Shaping a nanobody against a Nocardia transcriptional regulator

The target was a transcriptional regulator from Nocardia, or possibly one domain of it, and the binder was a 126-residue nanobody.

Target sequence: MPKYSRAEPGGGLDSVFRALADPTRRAIVERLARGPASVSDLAAPFDAALPTIVQHLKALEAGQVVSSAKIGRVRTYQLVPGAFGAAIEWLGRQRPPAERQLDRLAALLEKSAKTTQGEEQ

Starting nanobody: QVQLQESGGGLVQAGGSLRLSCAASGGTDSIFAMAWFRQAPGKAREFAAGILHNSDIADYEDSVKGRFTISRDNAKNTMYLQMNSLKPEDTAVYYCAAIEPGKSVDIGRPENADYWGKGTQVTVSS

Predicted complex (target, then binder):
Amino acid sequence: MPKYSRAEPGGGLDSVFRALADPTRRAIVERLARGPASVSDLAAPFDAALPTIVQHLKALEAGQVVSSAKIGRVRTYQLVPGAFGAAIEWLGRQRPPAERQLDRLAALLEKSAKTTQGEEQ
Amino acid sequence: QVQLQESGGGLVQAGGSLRLSCAASGGTDSIFAMAWFRQAPGKAREFAAGILHNSDIADYEDSVKGRFTISRDNAKNTMYLQMNSLKPEDTAVYYCAAIEPGKSVDIGRPENADYWGKGTQVTVSS
């Protein structure tokens, strides 16, 4: 039974989790985190047929995790900036309140220390 | 709202060089690709060069290959077009364009651009 869900920029929670619920698609995302790539670039390390990689890319596009553009004669894929933002935020909320309060304090102290010091080199 | 501001245009003799800059501001996290288009008097706006936001992957119109080089400085949110060996036929208004992610589009088509600068005039005298 569906409960409440949030409408978020950069894609919905369900679509992101569906897109990432496959080890090949997660590996494609890891490769694209290092930079853009063509279909043939993405297929090489998987020892998989190109049509299989294309199917995964379509699923990632449908989940708004990747997008592509034609540059010359070659279609190049990239991660969509911020695609995982809602998922990261949702996962972070699934912890006890006391842990979240300690994390907020630690982050505030870390940010304050870095900002005020200005790091001498 | 992404805003684009071109600079670096001007008057130059044939064979000379100019470097155009396009400074991007206002939500640059939403840029997937950037491009230079040019519009000569009485002609349609045409693709000159384009580049992906997070890489050195670039493409050029055939008439400028080898003479023009597109690049980015992501720390400054600025795209550049180095134009060498300029010819009178390069005379045009040069426009900076940006394309948002989530599109599967050809960056060489002006109708696919989401944001435009106001343009900078380049004039190459013979």

The site lay mainly on the target's strands, at Ser67 to Ile71, Arg75, Thr76, Gln78 and Leu79. Around them were Glu61 in a helix and Pro36, Gly72, Val80 and Pro81 in loops. Numbering runs sequentially along each chain and follows no antibody scheme.

Every structure and binding effect described here was computed, and nothing was measured. Each variant was made by swapping nanobody residues in the current lead, the best design up to that point, and was compared with it. The first lead was the starting nanobody, which could not be placed on the target with confidence.

1. Phe32Tyr in CDR1 and Ser104Tyr in CDR3 were, in a word, worse for predicted binding. The swaps added a hydroxyl to one ring and put another ring in place of a small polar side chain. Neither design had a reliable pose, so no contact could explain the drop.

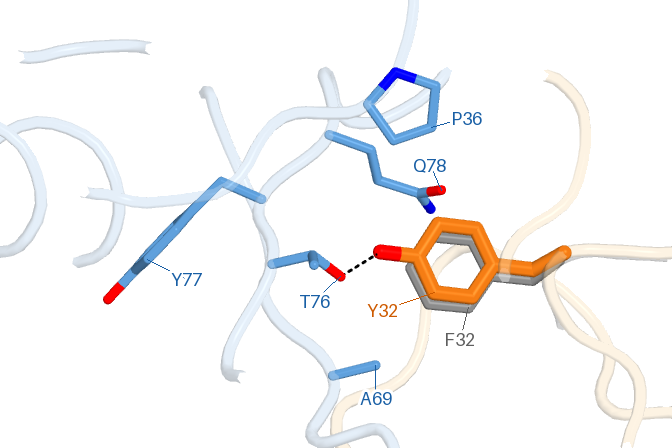
Phe32Tyr near target Ala69, Thr76 and Gln78, with the old binder laid onto the new pose; close-ups show old side chains in gray, new ones in orange and target residues in blue. The close-ups each come from a single predicted structure, whose polar contacts are dashed; only those that persist from model to model count as bonds in the text.

2. Compared with the current lead, the variant carrying Phe32Pro, Asn54Ser in CDR2 and Ser104Phe showed a loss of predicted affinity. Proline restricts a loop's backbone, and phenylalanine cannot hydrogen bond as serine does. With the placement still uncertain, these were only possible causes.

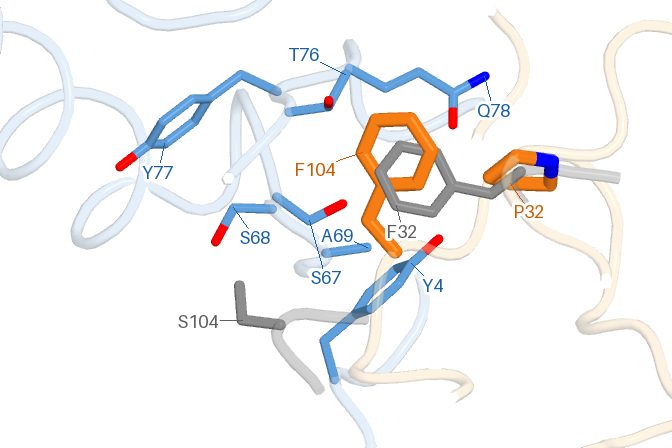
Ser104Phe and Phe32Pro near target Ser67, Ser68, Ala69 and Gln78, with the old binder laid onto the new pose.

3. Put simply, Phe32Gln and Val105Gln in CDR3 made the modelled binder stick less tightly. Both traded a hydrophobic side chain for a flexible polar one, which is costly to bury without a partner. No dependable pose emerged to test that idea.

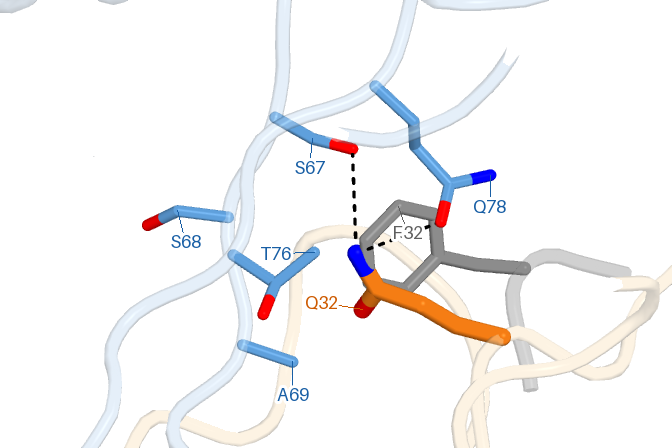
Phe32Gln near target Ser67, Ser68, Ala69, Thr76 and Gln78.

4. For Lys103Asp and Ile107Tyr, both in CDR3, the computed verdict was worse. One reversed a charge and the other introduced a bulky ring, but the binding geometry remained too doubtful to blame either.

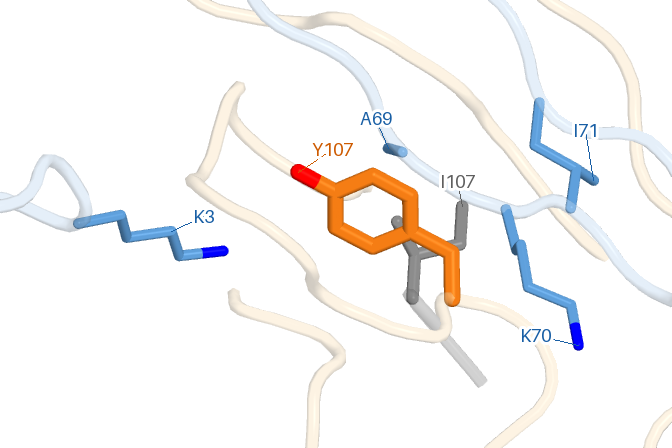
Ile107Tyr near target Ala69, Lys70 and Ile71.

5. The variant with Asn54His, Ser104Phe and Asp106Asn had lower predicted affinity than the current lead. It added rings to CDR2 and CDR3 and removed a negative charge, again without a trustworthy pose. Every variant so far with an aromatic residue at 104 had fallen short, though always alongside other swaps.

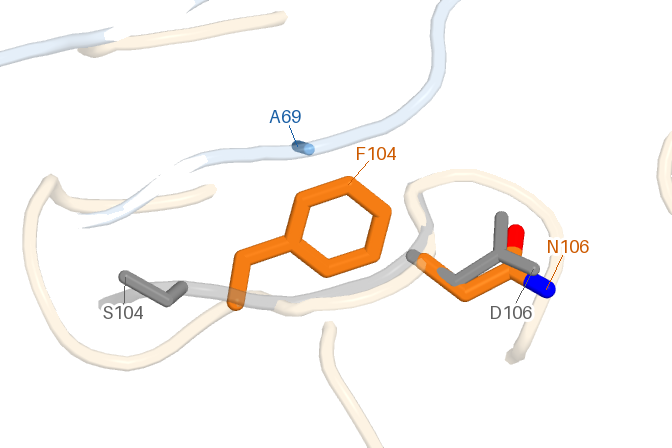
Ser104Phe and Asp106Asn near target Ala69, with the old binder laid onto the new pose.

6. Ile57Ala in CDR2, with Lys103Arg and Ile107Val in CDR3, was predicted to make the binder hold more tightly, and a confident pose appeared. The binder's Val107 formed a backbone-to-backbone hydrogen bond with target Lys70 and packed against Lys70 and Ile71. Ala57 only grazed target Ile71 and Thr76, as Arg103 did Ser67 and Ser68.

Valine favors an extended backbone, so it plausibly suited pairing with a target strand, but its share of the gain could not be separated out. All three swaps were carried forward in the new lead.

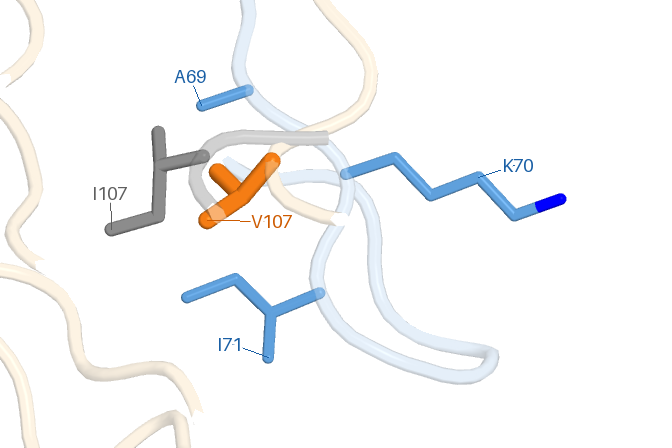
Ile107Val near target Ala69, Lys70 and Ile71.

7. Ile51Val in CDR2, with Pro101Thr and Ser104Asp in CDR3, came out far worse in predicted binding, and the pose became unreliable. In the current lead, Ile51 had brushed target Ile71 and Pro101 had packed on Pro81. Ser104 had nestled against target Ser68, hydrogen bonding to its side chain and backbone and to Glu61. Aspartate there would put a negative charge beside Glu61, a plausible cause, although losing the proline could also have mattered.

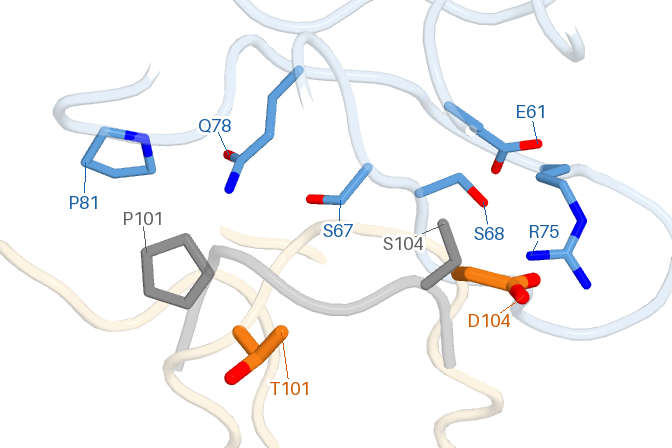
Ser104Asp and Pro101Thr near target Glu61, Ser68 and Pro81, with the variant laid onto the earlier design's pose.

8. With Phe32Tyr and Leu52Ile in CDR2, predicted affinity was essentially unchanged. The binder's Phe32 had packed on target Ser68, Ala69 and Gln78. Tyrosine gave up Ser68 but hydrogen bonded to the backbone of Thr76. Ile52 kept leucine's packing on target Ile71 and Thr76 and also reached Pro36. The new contacts brought no net benefit, and neither swap was kept.

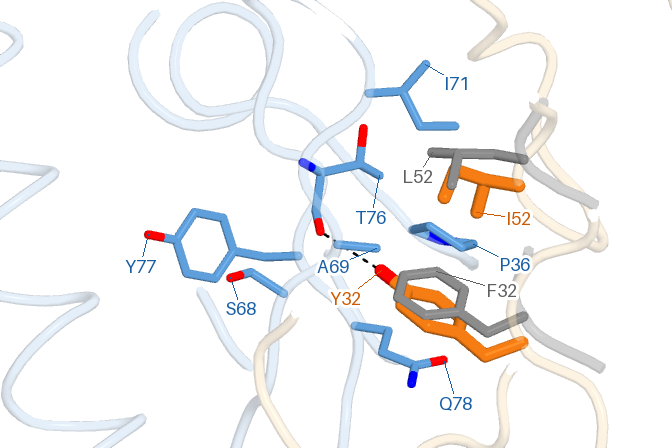
Phe32Tyr and Leu52Ile near target Pro36, Ser68, Ala69, Ile71, Thr76 and Gln78.

9. Leu52Asn and Arg103Asn made the modelled binder stick far less tightly, and it could no longer be placed with confidence. Leu52 had covered target Ile71 and Thr76, whereas Arg103 had made only glancing contact with Ser67 and Ser68. Since isoleucine had been tolerated at 52, the likelier problem was a polar amide on a greasy patch, though the swaps were not tested apart.

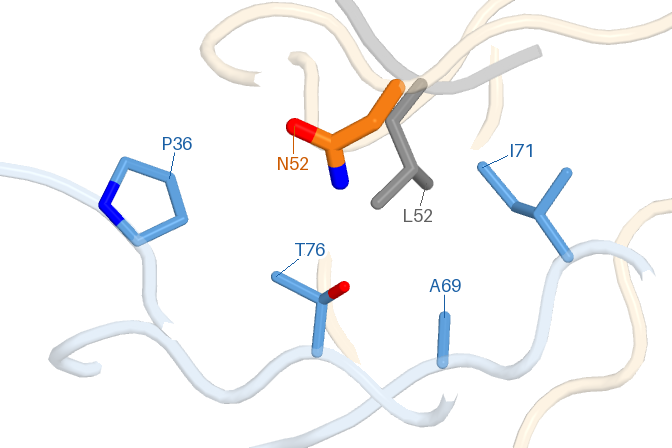
Leu52Asn near target Pro36, Ala69, Ile71 and Thr76.

10. The prediction for Phe32Met and Pro101Phe could be summed up as far better. The binder's Pro101 had packed only on target Pro81, while Phe101 spread over Gln78, Val80 and Pro81. Met32 kept the packing on Ser68 and Ala69, left Gln78 and picked up Ser67. Elsewhere, the binder's Asn54 gained a hydrogen bond to target Gln78, and Val105 stopped packing on Ala69.

A broad ring probably suited the hydrophobic surface of Val80 and Pro81, and flexible methionine may have made room for it. The credit belonged to the pair, and both passed into the new lead.

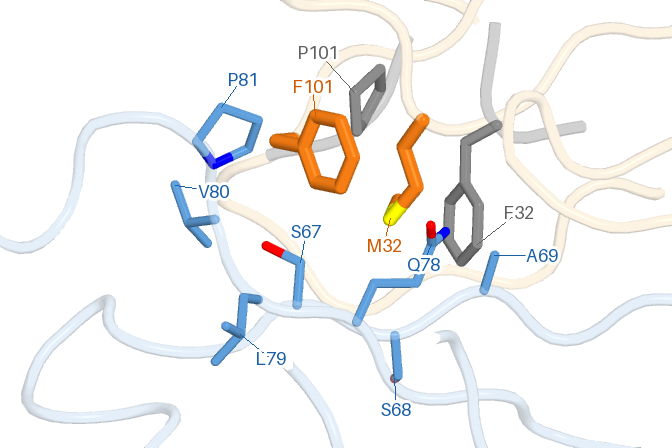
Phe32Met and Pro101Phe near target Ser67, Ser68, Ala69, Gln78, Val80 and Pro81.

11. Against the current lead, the variant carrying Asp29Ser in CDR1, Ser55Ala in CDR2 and Asp106Thr in CDR3 gained predicted affinity. Ser29 skimmed target Pro81 as aspartate had, and Ala55 packed on Pro36 as serine had. Asp106 had packed on target Lys70, but Thr106 only brushed Lys70 and Arg75. The binder's Asn54 lost its bond to Gln78, and Val107 lost its packing on Ala69 and Lys70.

The contacts did not explain the improvement. Alanine may have been a better chemical match for proline, or shedding negative charges may have helped. This variant became the current lead, with all three swaps.

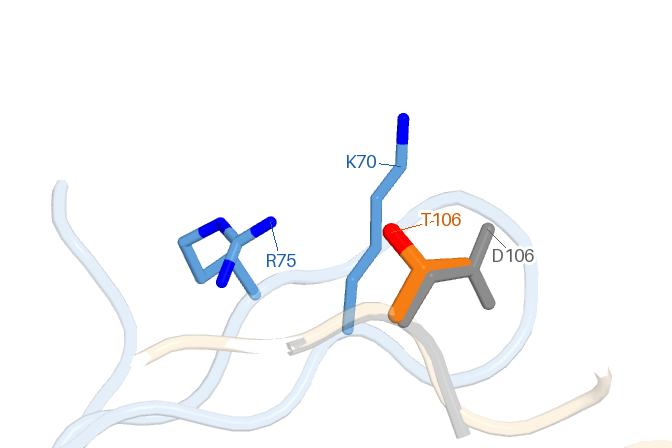
Asp106Thr near target Lys70 and Arg75.

12. Ser30Arg in CDR1, Ala58Thr in CDR2 and Ala113Tyr in CDR3 left the modelled binder sticking about as before. Ser30 had made no lasting contact, while Arg30 hydrogen bonded to the backbone of target Pro81. Position 58 still just touched Ile71, and 113 stayed clear of the target. The binder's Val107 regained packing on Lys70, but Ser104 lost its bond to the Ser68 backbone. These changes may have cancelled, and the swaps were not kept.

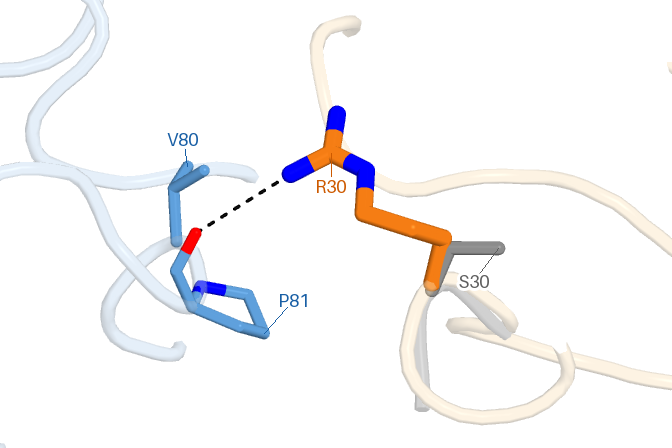
Ser30Arg near target Val80 and Pro81.

13. Ser30Arg and Ala58Thr, now with Arg109Asn in CDR3, were in a word neutral for predicted binding. This time Arg30 found no steady partner, suggesting that its earlier hydrogen bond was marginal. Thr58 again grazed target Ile71, and neither residue at 109 held a contact. These positions appeared peripheral, and the lead stood.

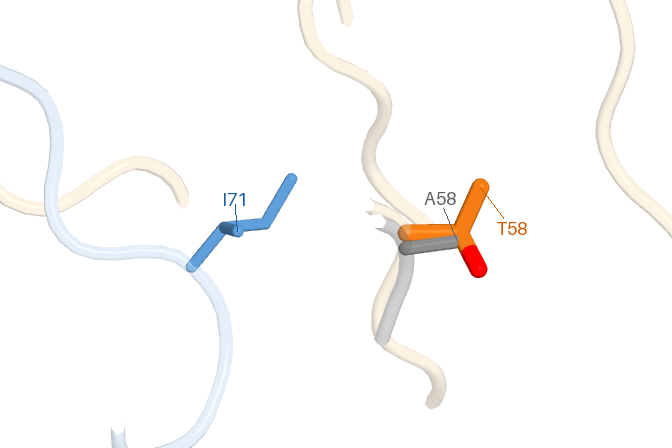
Ala58Thr near target Ile71.

14. The variant carrying Gly50Val in CDR2, with Phe101Tyr and Val105Ala in CDR3, showed a large loss of predicted affinity. Val50 packed on target Ile71, which glycine had scarcely reached. Tyr101 kept Val80 and Pro81 but traded Gln78 for Ser67. Ala105 retained valine's backbone pairing with Ser68 and Lys70 but lost its backbone hydrogen bond to Arg75.

The binder's Ser104 gained a bond to target Arg75 and lost the one to the Ser68 backbone, while Asp59 stopped packing on Gly72. Added bulk at 50 or 101, or alanine's weaker preference for strands, may have shifted the fit.

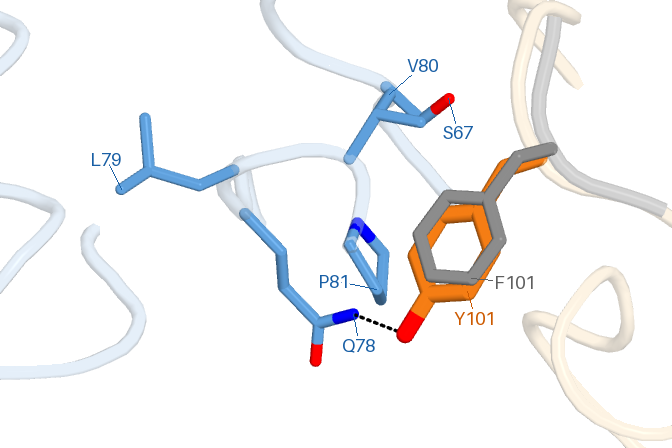
Phe101Tyr near target Ser67, Gln78, Val80 and Pro81, with the old binder laid onto the new pose.

15. Ser104Asp and Val107Leu were predicted to loosen the binder's grip greatly. Leu107 preserved valine's backbone bond with target Lys70 and its packing on Ile71. Asp104 still hydrogen bonded to Ser68, but it pressed a negative charge against Glu61, where serine had offered a hydrogen bond. Repulsion was the likeliest explanation and also fitted variant 7, although Ser104Asp was never tried alone.

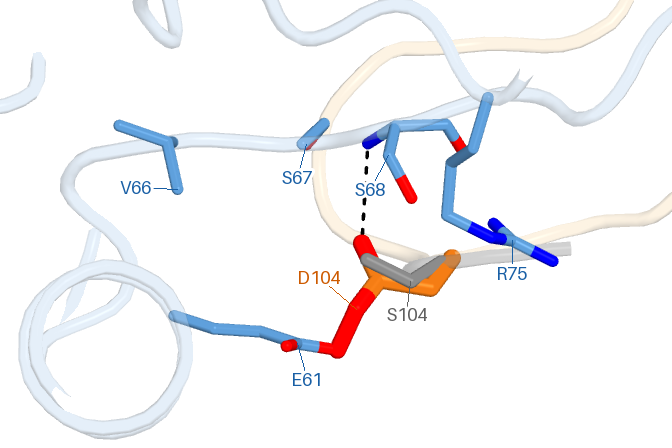
Ser104Asp near target Glu61, Ser67, Ser68 and Arg75.

16. For Asn54Pro, Val105Lys and Thr106Ser, the computed result was far worse. Pro54 touched target Pro36 and Gln78 as lightly as asparagine had, and Ser106 brushed Lys70 but no longer Arg75. Lys105 kept valine's backbone pairing with Lys70 but lost the bonds to Ser68 and Arg75, and Ser104 also let go of the Ser68 backbone.

New hydrogen bonds from the binder's His53 backbone to Gln78 and from Ser104 to Arg75, plus Phe101 packing on Ser67, did not compensate. As in variant 14, replacing Val105 may have disturbed the strand pairing, here with a positive charge added near target Lys70 and Arg75.

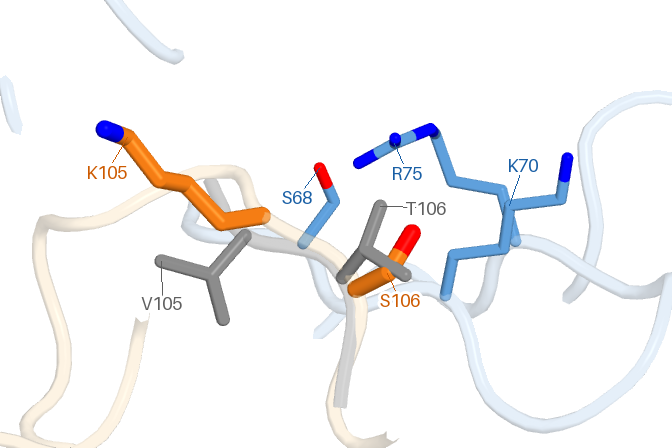
Val105Lys and Thr106Ser near target Ser68, Lys70 and Arg75.

The best design overall was variant 11, which carried Asp29Ser, Phe32Met, Ser55Ala, Ile57Ala, Pro101Phe, Lys103Arg, Asp106Thr and Ile107Val. It was predicted to bind far better than the starting nanobody, with moderate confidence in its interface.

Final sequence: QVQLQESGGGLVQAGGSLRLSCAASGGTSSIMAMAWFRQAPGKAREFAAGILHNADAADYEDSVKGRFTISRDNAKNTMYLQMNSLKPEDTAVYYCAAIEFGRSVTVGRPENADYWGKGTQVTVSS

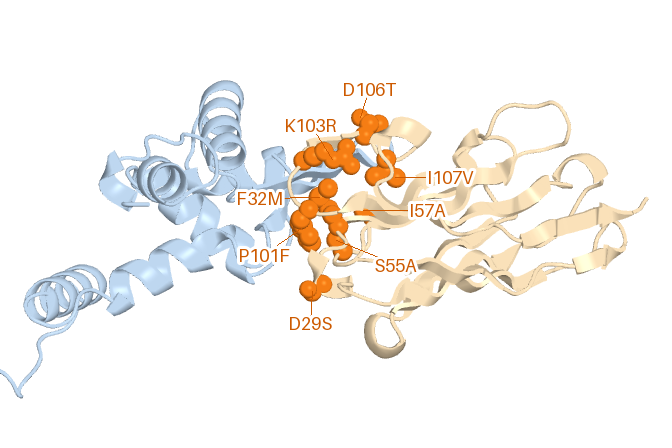
The whole final complex, with the target in pale blue, the binder in pale orange and side chains that differ from the start as orange spheres.

The predictions favored a binder whose CDR3 lay along the target's strand and paired with it through the backbone. The binder's Gly102 bonded to target Ser67, Val105 to Ser68, Lys70 and Arg75, and Val107 to Lys70. Strand-friendly valines suited 105 and 107, while 104 appeared to need a small, neutral hydrogen bond donor such as serine to engage Glu61 and Ser68.

Around that core, the models favored mostly hydrophobic packing: Phe101 on target Gln78, Val80 and Pro81, Met32 on Ser67 to Ala69, leucine or isoleucine at 52 on Ile71 and Thr76, and Ala55 on Pro36. The binder's Asp59 packed on Ile71 and Gly72 and hydrogen bonded to the Gly72 backbone.

Although every swap was tested in combination, the predictions argued most clearly against a negative charge at 104, facing target Glu61. They also discouraged a ring at 104, a polar residue at 52 and replacing Val105, while swaps at 30, 58, 109 and 113 offered no net gain.